Scientist: The target is a bacterial UPF0033 domain-containing protein, possibly just one domain of it, and the binder is a nanobody.

Target sequence: MVWNSDSHYSNTSSGNNATGHDLECDLRGLRCPMNWVRAKVWLETLPAGSVVRLRLDDARGARELPRAAEAEGYAVLDVVHDAKANEWQILLEK

Starting nanobody: QVQLQESGGGLVQSGGSLRLSCAASRNARSVYAMGWYRQAPGNQRELVASITSRGRITYVDSVKGRFTISRDIAENTVYLQMNSLNPEDTAVYYCKGLVRRDVVIDFYWGKGTQVTVSS

In silico complex, binder last:
């Protein structure tokens, strides 16, 4: 597994630049299916083996996105609901 | 807060071996991936080896055949067996983990352990 600091990721999502500490895509504020559309475009830019975190605040998206990701060949490692932060975190491996 | 604790660094002669360990603190609920990075003075921190919860392993080319990453899932611990060490392996070795604590998933770094390989 590679924890990627990919510069290709750096400025089109809410992640930081090429430091590589976090591979994260912030999808809060988007509803299904736009949250998956945004995520998929971003995920396609990443190297195989990347492990990433998606952040969502749409409950339907939190149910549907894992299925869509598995259908595209991503491994879903966890889906976590943080009720205090009103968000879901979906952990994927490409 | 999750803590990653490295151990096993030290001084060793060229051709020798060391085994690094990295343990995640007890409040780590799940460890999805762990890896070893190293940083020599004047260089960027580089990936050395990583292992995911699904068992996918990656090595940088310069250590293939000499280093072996493994894990103990029950102890949330990852190991790096370093054989056939040479002076170019001298660096501070950092553990990095993708870890769940309660309902938070985030990346964490250890403080690092010095590995020095003398000629």
């Amino acid at each position: 597994m590679v924890w990627n600091s990919d510069s290709h990721y750096s400025n089109t999502s809410s992640g930081n630049n090429a430091t590589g500490h976090d591979l994260e895509c912030d999808l809060r504020g988007l509803r299904c299916p736009m949250n998956w559309v945004r995520a998929k475009v971003w995920l396609e830019t990443l190297p195989a083996g990347s492990v990433v975190r998606l952040r969502l605040d749409d409950a339907r998206g939190a149910r549907e996105l894992p299925r869509a990701a598995e259908a595209e060949g991503y491994a879903v490692l966890d889906v976590v609901h943080d009720a205090k932060a009103n968000e879901w975190q979906i952990l994927l491996e490409k | 807060q999750v803590q990653l604790q490295e151990s096993g660094g030290g001084l060793v002669q060229s051709g020798g071996s060391l085994r690094l360990s990295c343990a995640a603190s007890r409040n780590a609920r799940s460890v999805y991936a762990m890896g070893w990075y190293r940083q020599a003075p004047g260089n960027q921190r580089e990936l050395v080896a990583s292992i995911t919860s699904r068992g996918r392993i990656t090595y940088v080319d310069s250590v293939k055949g000499r280093f072996t990453i493994s894990r103990d899932i029950a102890e949330n611990t990852v190991y790096l067996q370093m054989n056939s060490l040479n002076p170019e392996d001298t660096a501070v070795y950092y553990c990095k983990g993708l870890v769940r604590r309660d309902v938070v998933i985030d990346f964490y770094w250890g403080k690092g352990t010095q590995v020095t390989v003398s000629s």

How does the starting design sit?

Colleague: The prediction cannot place it reliably. All structures and rankings here are computed, with no experiment behind them. Residues are numbered sequentially along each chain, not by an antibody scheme. Each variant is compared with the best design so far, the reference.

Scientist: What comes of swapping alanine 33 to glycine in CDR1 and phenylalanine 107 to tryptophan in CDR3?

Colleague: The ranking is essentially unchanged. The binder does find a placement, with Trp107 against the target's Trp3 and Gly33 grazing that same residue, but the starting design remains the reference.

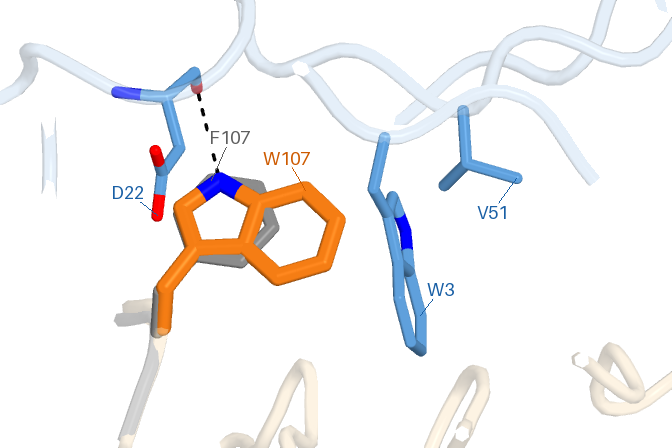
Phenylalanine 107 to tryptophan near target Trp3, Asp22 and Val51, with the old binder laid onto the new pose; old side chains are gray, new ones orange and target residues blue. The close-ups each come from a single predicted structure, whose polar contacts are dashed; the text counts only contacts that most of the models share.

Scientist: And isoleucine 57 to tryptophan, in CDR2?

Colleague: The calculation is indifferent. Neither version settles on the target, so there are no contacts to interpret.

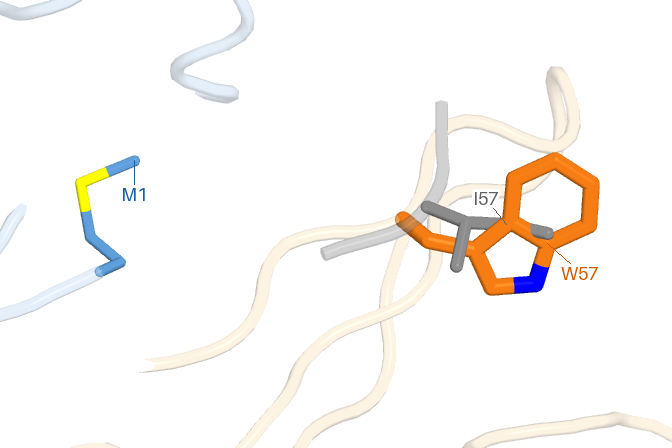
Isoleucine 57 to tryptophan, shown with target Met1.

Scientist: What about alanine 33 to aspartate?

Colleague: That ranks better and becomes the reference. The binder now has a defined pose, with Asp33 against the target's Met1 and Trp3. Its negative charge also lies near the target's Glu93, which should be repulsive, so the chemistry only partly explains the gain.

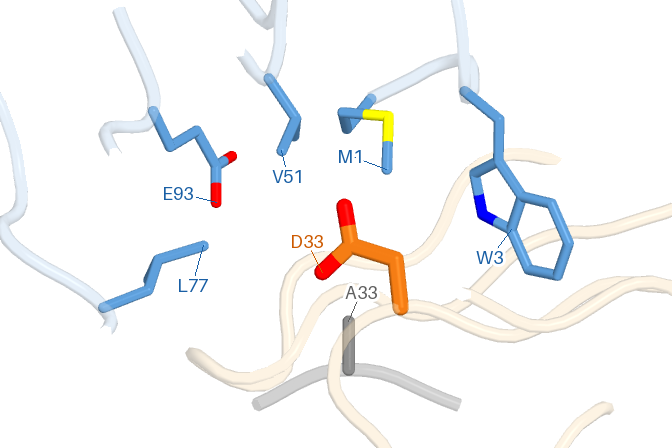
Alanine 33 to aspartate, with target Met1, Trp3 and Glu93.

Scientist: Suppose CDR2 takes serine 50 to proline and arginine 56 to tyrosine.

Colleague: The pair is disfavored by the calculation. Ser50 rests on the target's Trp3 in the reference, and Arg56 brushes its Met1 and Glu93; the variant has no dependable placement. Proline may distort the backbone, though either swap could be responsible.

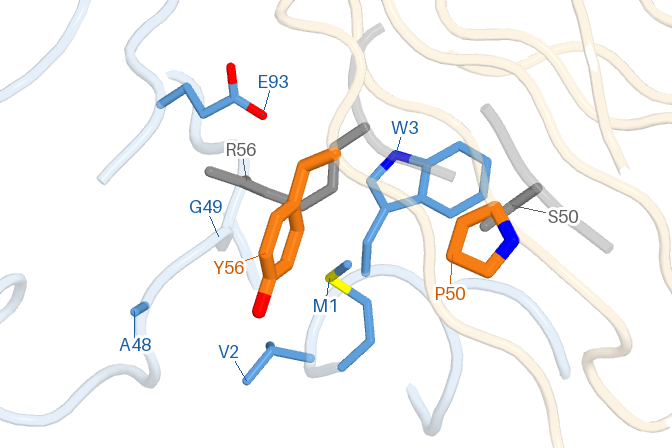
Serine 50 to proline and arginine 56 to tyrosine, with target Met1, Trp3 and Glu93.

Scientist: How does CDR3 respond to isoleucine 105 to valine with phenylalanine 107 to tryptophan?

Colleague: With a large predicted gain, making this the reference. The pose shifts. Val105 keeps isoleucine's backbone hydrogen bond to the target's Arg53 and its contact with Leu91, and now also nestles against Arg53, Val80 and Gln89, all on strands. Position 107 leaves the target's Trp3 and Tyr9 for Asp22.

Elsewhere, the binder's Asp33 and Ser50 leave Trp3, and Asp33 moves from near Glu93 onto the target's Val51. Framework residue Tyr37 meets the target's Thr19 and Gly20. Relief of that charge repulsion may help, but neither swap can take the credit alone.

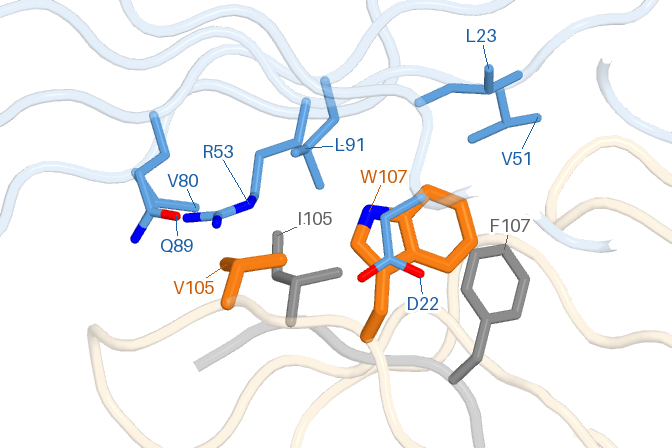
Isoleucine 105 to valine and phenylalanine 107 to tryptophan, with target Asp22, Arg53, Val80, Gln89 and Leu91.

Scientist: What happens with arginine 56 to glutamine and, in CDR3, leucine 98 to glycine?

Colleague: It ranks far worse, and the binder loses its defined position. In the reference, Arg56 lies against the target's Gly49, while Leu98 skims its Val51, Arg53 and Leu91. Such light contacts hardly explain the drop, although glycine might loosen CDR3.

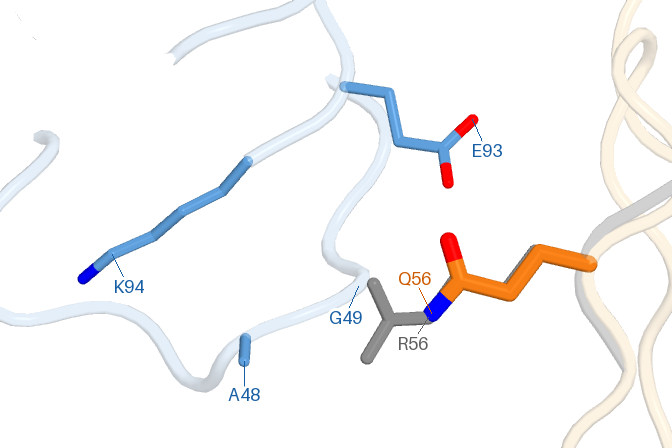
Arginine 56 to glutamine, laid onto the earlier pose near target Gly49 and Glu93.

Scientist: And arginine 56 to threonine alone?

Colleague: The calculation favors it, so Thr56 is carried forward. Arginine's contact with the target's Gly49 gives way to a hydrogen bond with Glu93. A short side chain bearing a hydroxyl seems well placed to reach that carboxylate.

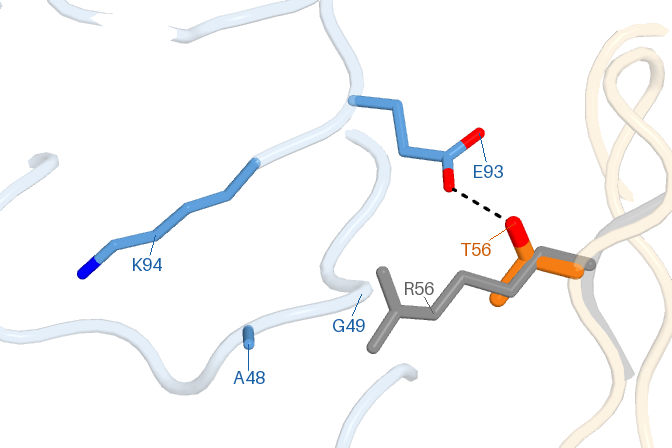
Arginine 56 to threonine, with target Gly49 and Glu93.

Scientist: Take threonine 52, arginine 54 and threonine 56 each to tyrosine, plus tryptophan 107 to asparagine.

Colleague: That is computed to be very unfavorable, and no reliable pose remains. In the reference, those CDR2 residues converge on the target's Glu93, the threonines through hydrogen bonds and Arg54 through a salt bridge. Thr52 also contacts the target's Val51, and Arg54 its Ala75 and Leu77. Bulky, uncharged rings probably cannot reproduce this arrangement, though losing Trp107 from the target's Asp22 may contribute.

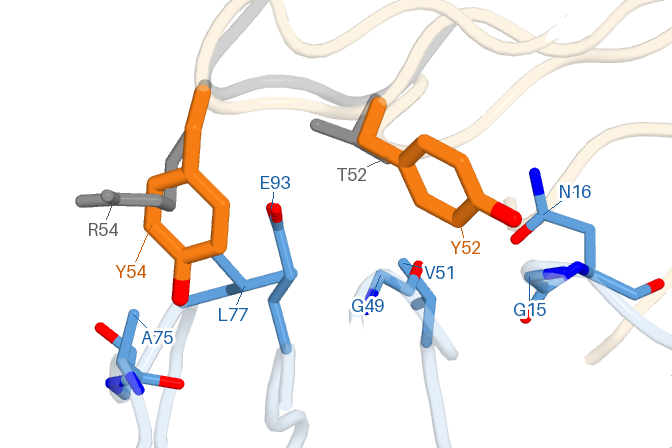
Threonine 52 and arginine 54 to tyrosine, laid onto the earlier pose near target Val51, Ala75, Leu77 and Glu93.

Scientist: How about tyrosine 32 to valine in CDR1, with valine 105 to glutamine?

Colleague: A large predicted loss, again without a trustworthy placement. The binder's Tyr32 covers the target's Leu77, Asp78 and Leu91 and hydrogen-bonds to Asp78; valine has neither the reach nor the hydroxyl. Glutamine, meanwhile, brings a long polar side chain to where Val105 meets the target's Val80 and Leu91. Either could be costly.

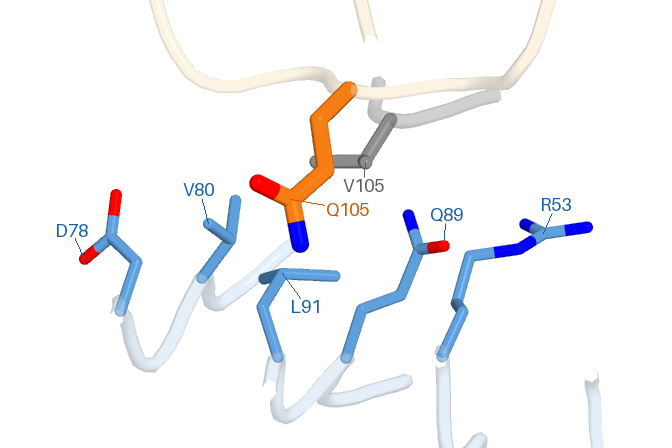
Valine 105 to glutamine, laid onto the earlier pose near target Arg53, Val80, Gln89 and Leu91.

Scientist: What does valine 103 to serine do in CDR3?

Colleague: It ranks worse. Val103 sits against the target's Asp82, whereas serine only grazes the stretch from Val80 to Asp82, and Gln89. The binder's Val105 also loses its contact with Gln89, suggesting a looser fit for this part of the loop.

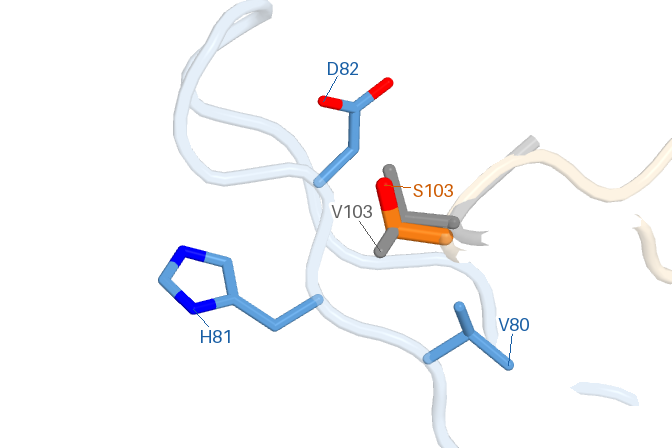
Valine 103 to serine, with target Val80, His81 and Asp82.

Scientist: And valine 105 to asparagine?

Colleague: That is expected to reduce affinity sharply. Asn105 keeps the backbone bond to the target's Arg53 and the Leu91 contact, and adds a backbone bond to Gln89 and a hydrogen bond to Asp78. The binder's Trp107 even reaches Arg53. But valine's close fit against Arg53, Val80 and Gln89 is gone. Perhaps the new bonds cannot repay the cost of taking an amide out of water beside a greasy patch.

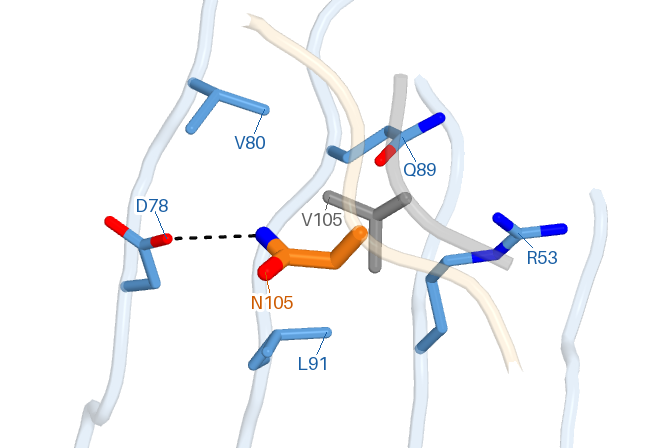
Valine 105 to asparagine, with target Arg53, Asp78, Val80, Gln89 and Leu91.

Scientist: What if only threonine 52 changes, to glycine?

Colleague: The calculation strongly disfavors it. Glycine scarcely reaches the target's Val51 and Glu93 and loses threonine's hydrogen bond to Glu93. The binder's Ser53 and Arg54 gain backbone bonds to Glu93, and Ser53 replaces Arg54 against the target's Leu77. However, Thr56 loses its Glu93 bond and Val105 its Gln89 contact. Thr52 appears both to bind the target and to organize CDR2.

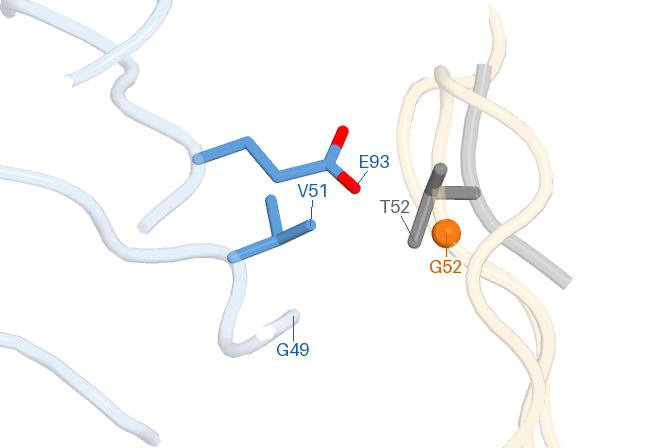
Threonine 52 to glycine, with target Val51 and Glu93.

Scientist: Consider aspartate 33 to phenylalanine, valine 103 to serine, valine 105 to alanine and aspartate 106 to asparagine together.

Colleague: The set is computed to be favorable and becomes the reference. Phe33 keeps the contact with the target's Val51, a nonpolar partner that should suit a ring, and extends to Asn17 in a helix. Ala105 gives up valine's side-chain contacts except with Leu91, but its backbone bonds to both Arg53 and Gln89. Asn106 trades a salt bridge with the target's Arg53 for a hydrogen bond.

The binder's Leu98 now leans on Arg53, and Trp107 contacts and hydrogen-bonds to the target's Glu24. Ser103 only brushes the target's Val80 to Asp82, and since it ranks worse alone, it may be a passenger. No single swap can be credited.

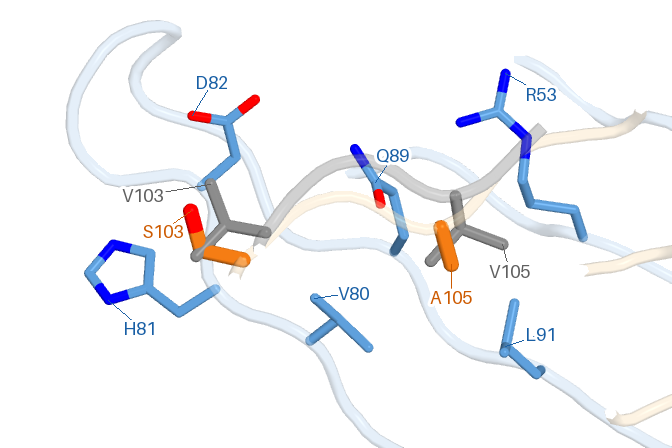
Valine 105 to alanine and valine 103 to serine, with target Arg53, Val80, Asp82, Gln89 and Leu91.

Scientist: How do threonine 56 to proline and alanine 105 to proline fare?

Colleague: They rank much worse. Pro56 cannot supply threonine's hydrogen bond to the target's Glu93. Pro105 adds contacts with the target's Val80 and Gln89 and keeps the Arg53 backbone bond, but loses the one to Gln89, as fits a residue without a backbone NH. The binder's Val104 reaches Gln89, while Leu98 slips off Arg53 and Trp107 off Val51. Lost bonds and stiffened loops may both matter.

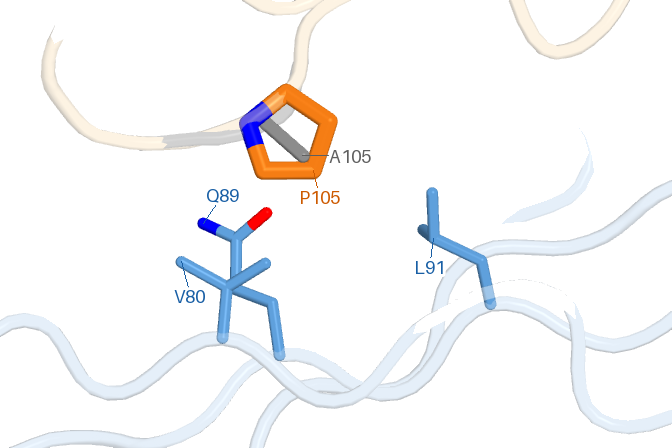
Alanine 105 to proline, with target Val80, Gln89 and Leu91.

Scientist: What about tyrosine 32 to serine, threonine 52 to asparagine, serine 103 to threonine and asparagine 106 to aspartate?

Colleague: Together they are heavily disfavored, leaving the binder's position uncertain. Ser103 has little contact to lose, and aspartate at 106 can pair with the target's Arg53, as it does in earlier references. Suspicion therefore falls on losing Tyr32 from the target's Leu77, Asp78 and Leu91, and Thr52 from its Val51 and Glu93.

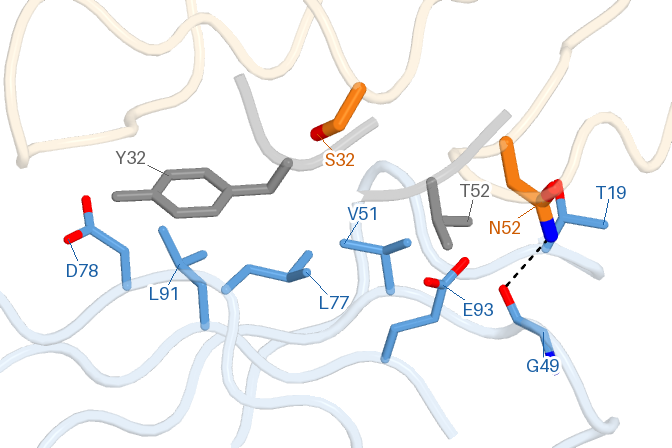
Tyrosine 32 to serine and threonine 52 to asparagine, laid onto the earlier pose near target Val51, Leu77, Asp78, Leu91 and Glu93.

Scientist: And phenylalanine 33 to isoleucine, arginine 54 to glycine, threonine 56 to serine and asparagine 106 to leucine?

Colleague: The predicted loss is large, and the pose shifts. Ile33 holds the target's Val51 but not Asn17. Gly54 makes no lasting contact, forfeiting the salt bridge to the target's Glu93 and the fit against Ala75 and Leu77. Leu106 cannot hydrogen-bond to the target's Arg53, and the binder's Leu98 leaves that residue too. Ser56 preserves its Glu93 bond, making it the least likely culprit.

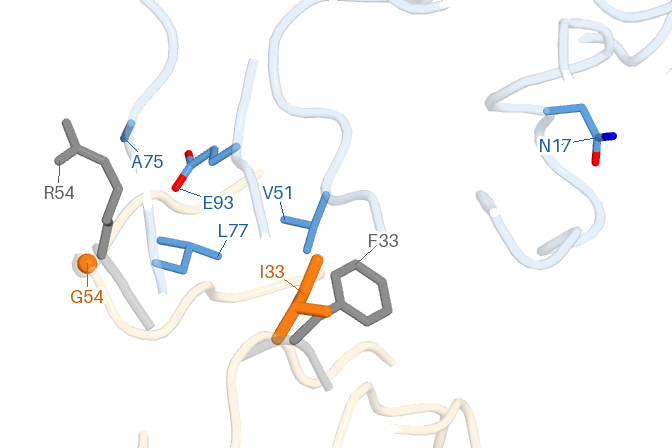
Phenylalanine 33 to isoleucine and arginine 54 to glycine, with target Asn17, Val51, Ala75, Leu77 and Glu93.

Scientist: What follows from phenylalanine 33 to threonine with leucine 98 to valine?

Colleague: Affinity is expected to fall steeply, and no convincing pose emerges. In the reference, Phe33 spans the target's Asn17 and Val51, while Leu98 lies on its Arg53 and Leu91. Both replacements are shorter and branch near the backbone, so they may leave gaps.

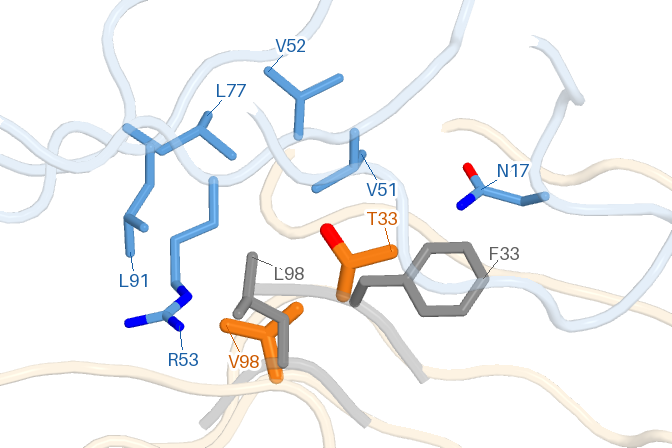
Phenylalanine 33 to threonine and leucine 98 to valine, laid onto the earlier pose near target Asn17, Val51, Arg53 and Leu91.

Scientist: And tryptophan 107 back to phenylalanine?

Colleague: It ranks worse. Phenylalanine still meets the target's Asp22 and Glu24, but loses the Val51 contact and the hydrogen bond to Glu24, and the binder's Leu98 comes off Arg53. Tryptophan's larger ring and its NH both seem useful here.

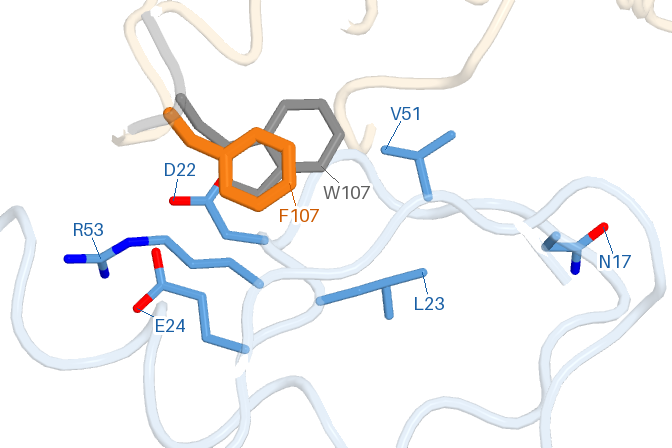
Tryptophan 107 to phenylalanine, with target Asp22, Glu24, Val51 and Arg53.

Scientist: Which design ranks best overall?

Colleague: The one carrying Phe33, Thr56, Ser103, Ala105, Asn106 and Trp107. It ranks far better than the start, with a confidently predicted interface.

Final nanobody: QVQLQESGGGLVQSGGSLRLSCAASRNARSVYFMGWYRQAPGNQRELVASITSRGTITYVDSVKGRFTISRDIAENTVYLQMNSLNPEDTAVYYCKGLVRRDSVANWYWGKGTQVTVSS

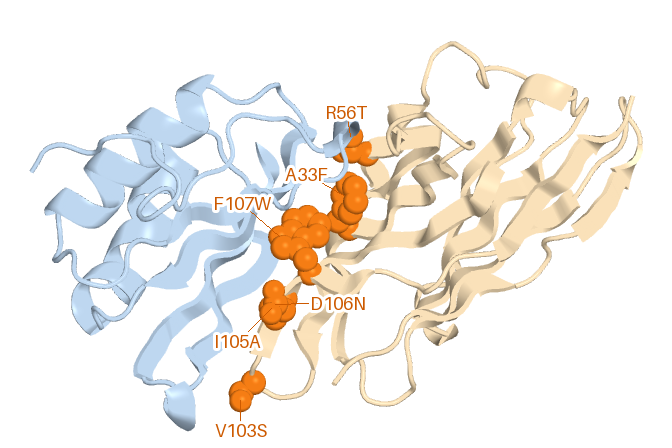
The final complex, with the target pale blue, the binder pale orange and side chains that differ from the start as orange spheres.

Scientist: So what does this target want from a binder?

Colleague: The predictions favor covering its strands with nonpolar side chains while pairing with the charges around them. In CDR1, that means Tyr32 over the target's Leu77, Asp78 and Leu91, and Phe33 across its Asn17 and Val51. In CDR2, the small hydroxyl-bearing Thr52 and Thr56 join the positive Arg54 around the target's Glu93.

In CDR3, they favor Leu98 against the target's Arg53 and Leu91, a small nonpolar residue at 105 with its backbone bonded to Arg53, a polar partner for Arg53 at 106, and tryptophan at 107 beside Glu24. Lys96 and Arg100 form salt bridges with the target's Asp22 and Asp78, Val104 rests on its Asp82, and framework residues Tyr37, Leu47 and Trp109 meet its Asn17 to Gly20 stretch, although no swap tests these.

The calculation argues most directly against glycine at 52, asparagine at 105 and phenylalanine at 107. Combined swaps also caution against prolines, tyrosines crowded into CDR2, and shortening positions 32, 33, 54 or 98. Extra hydrogen bonds alone do not ensure a predicted gain.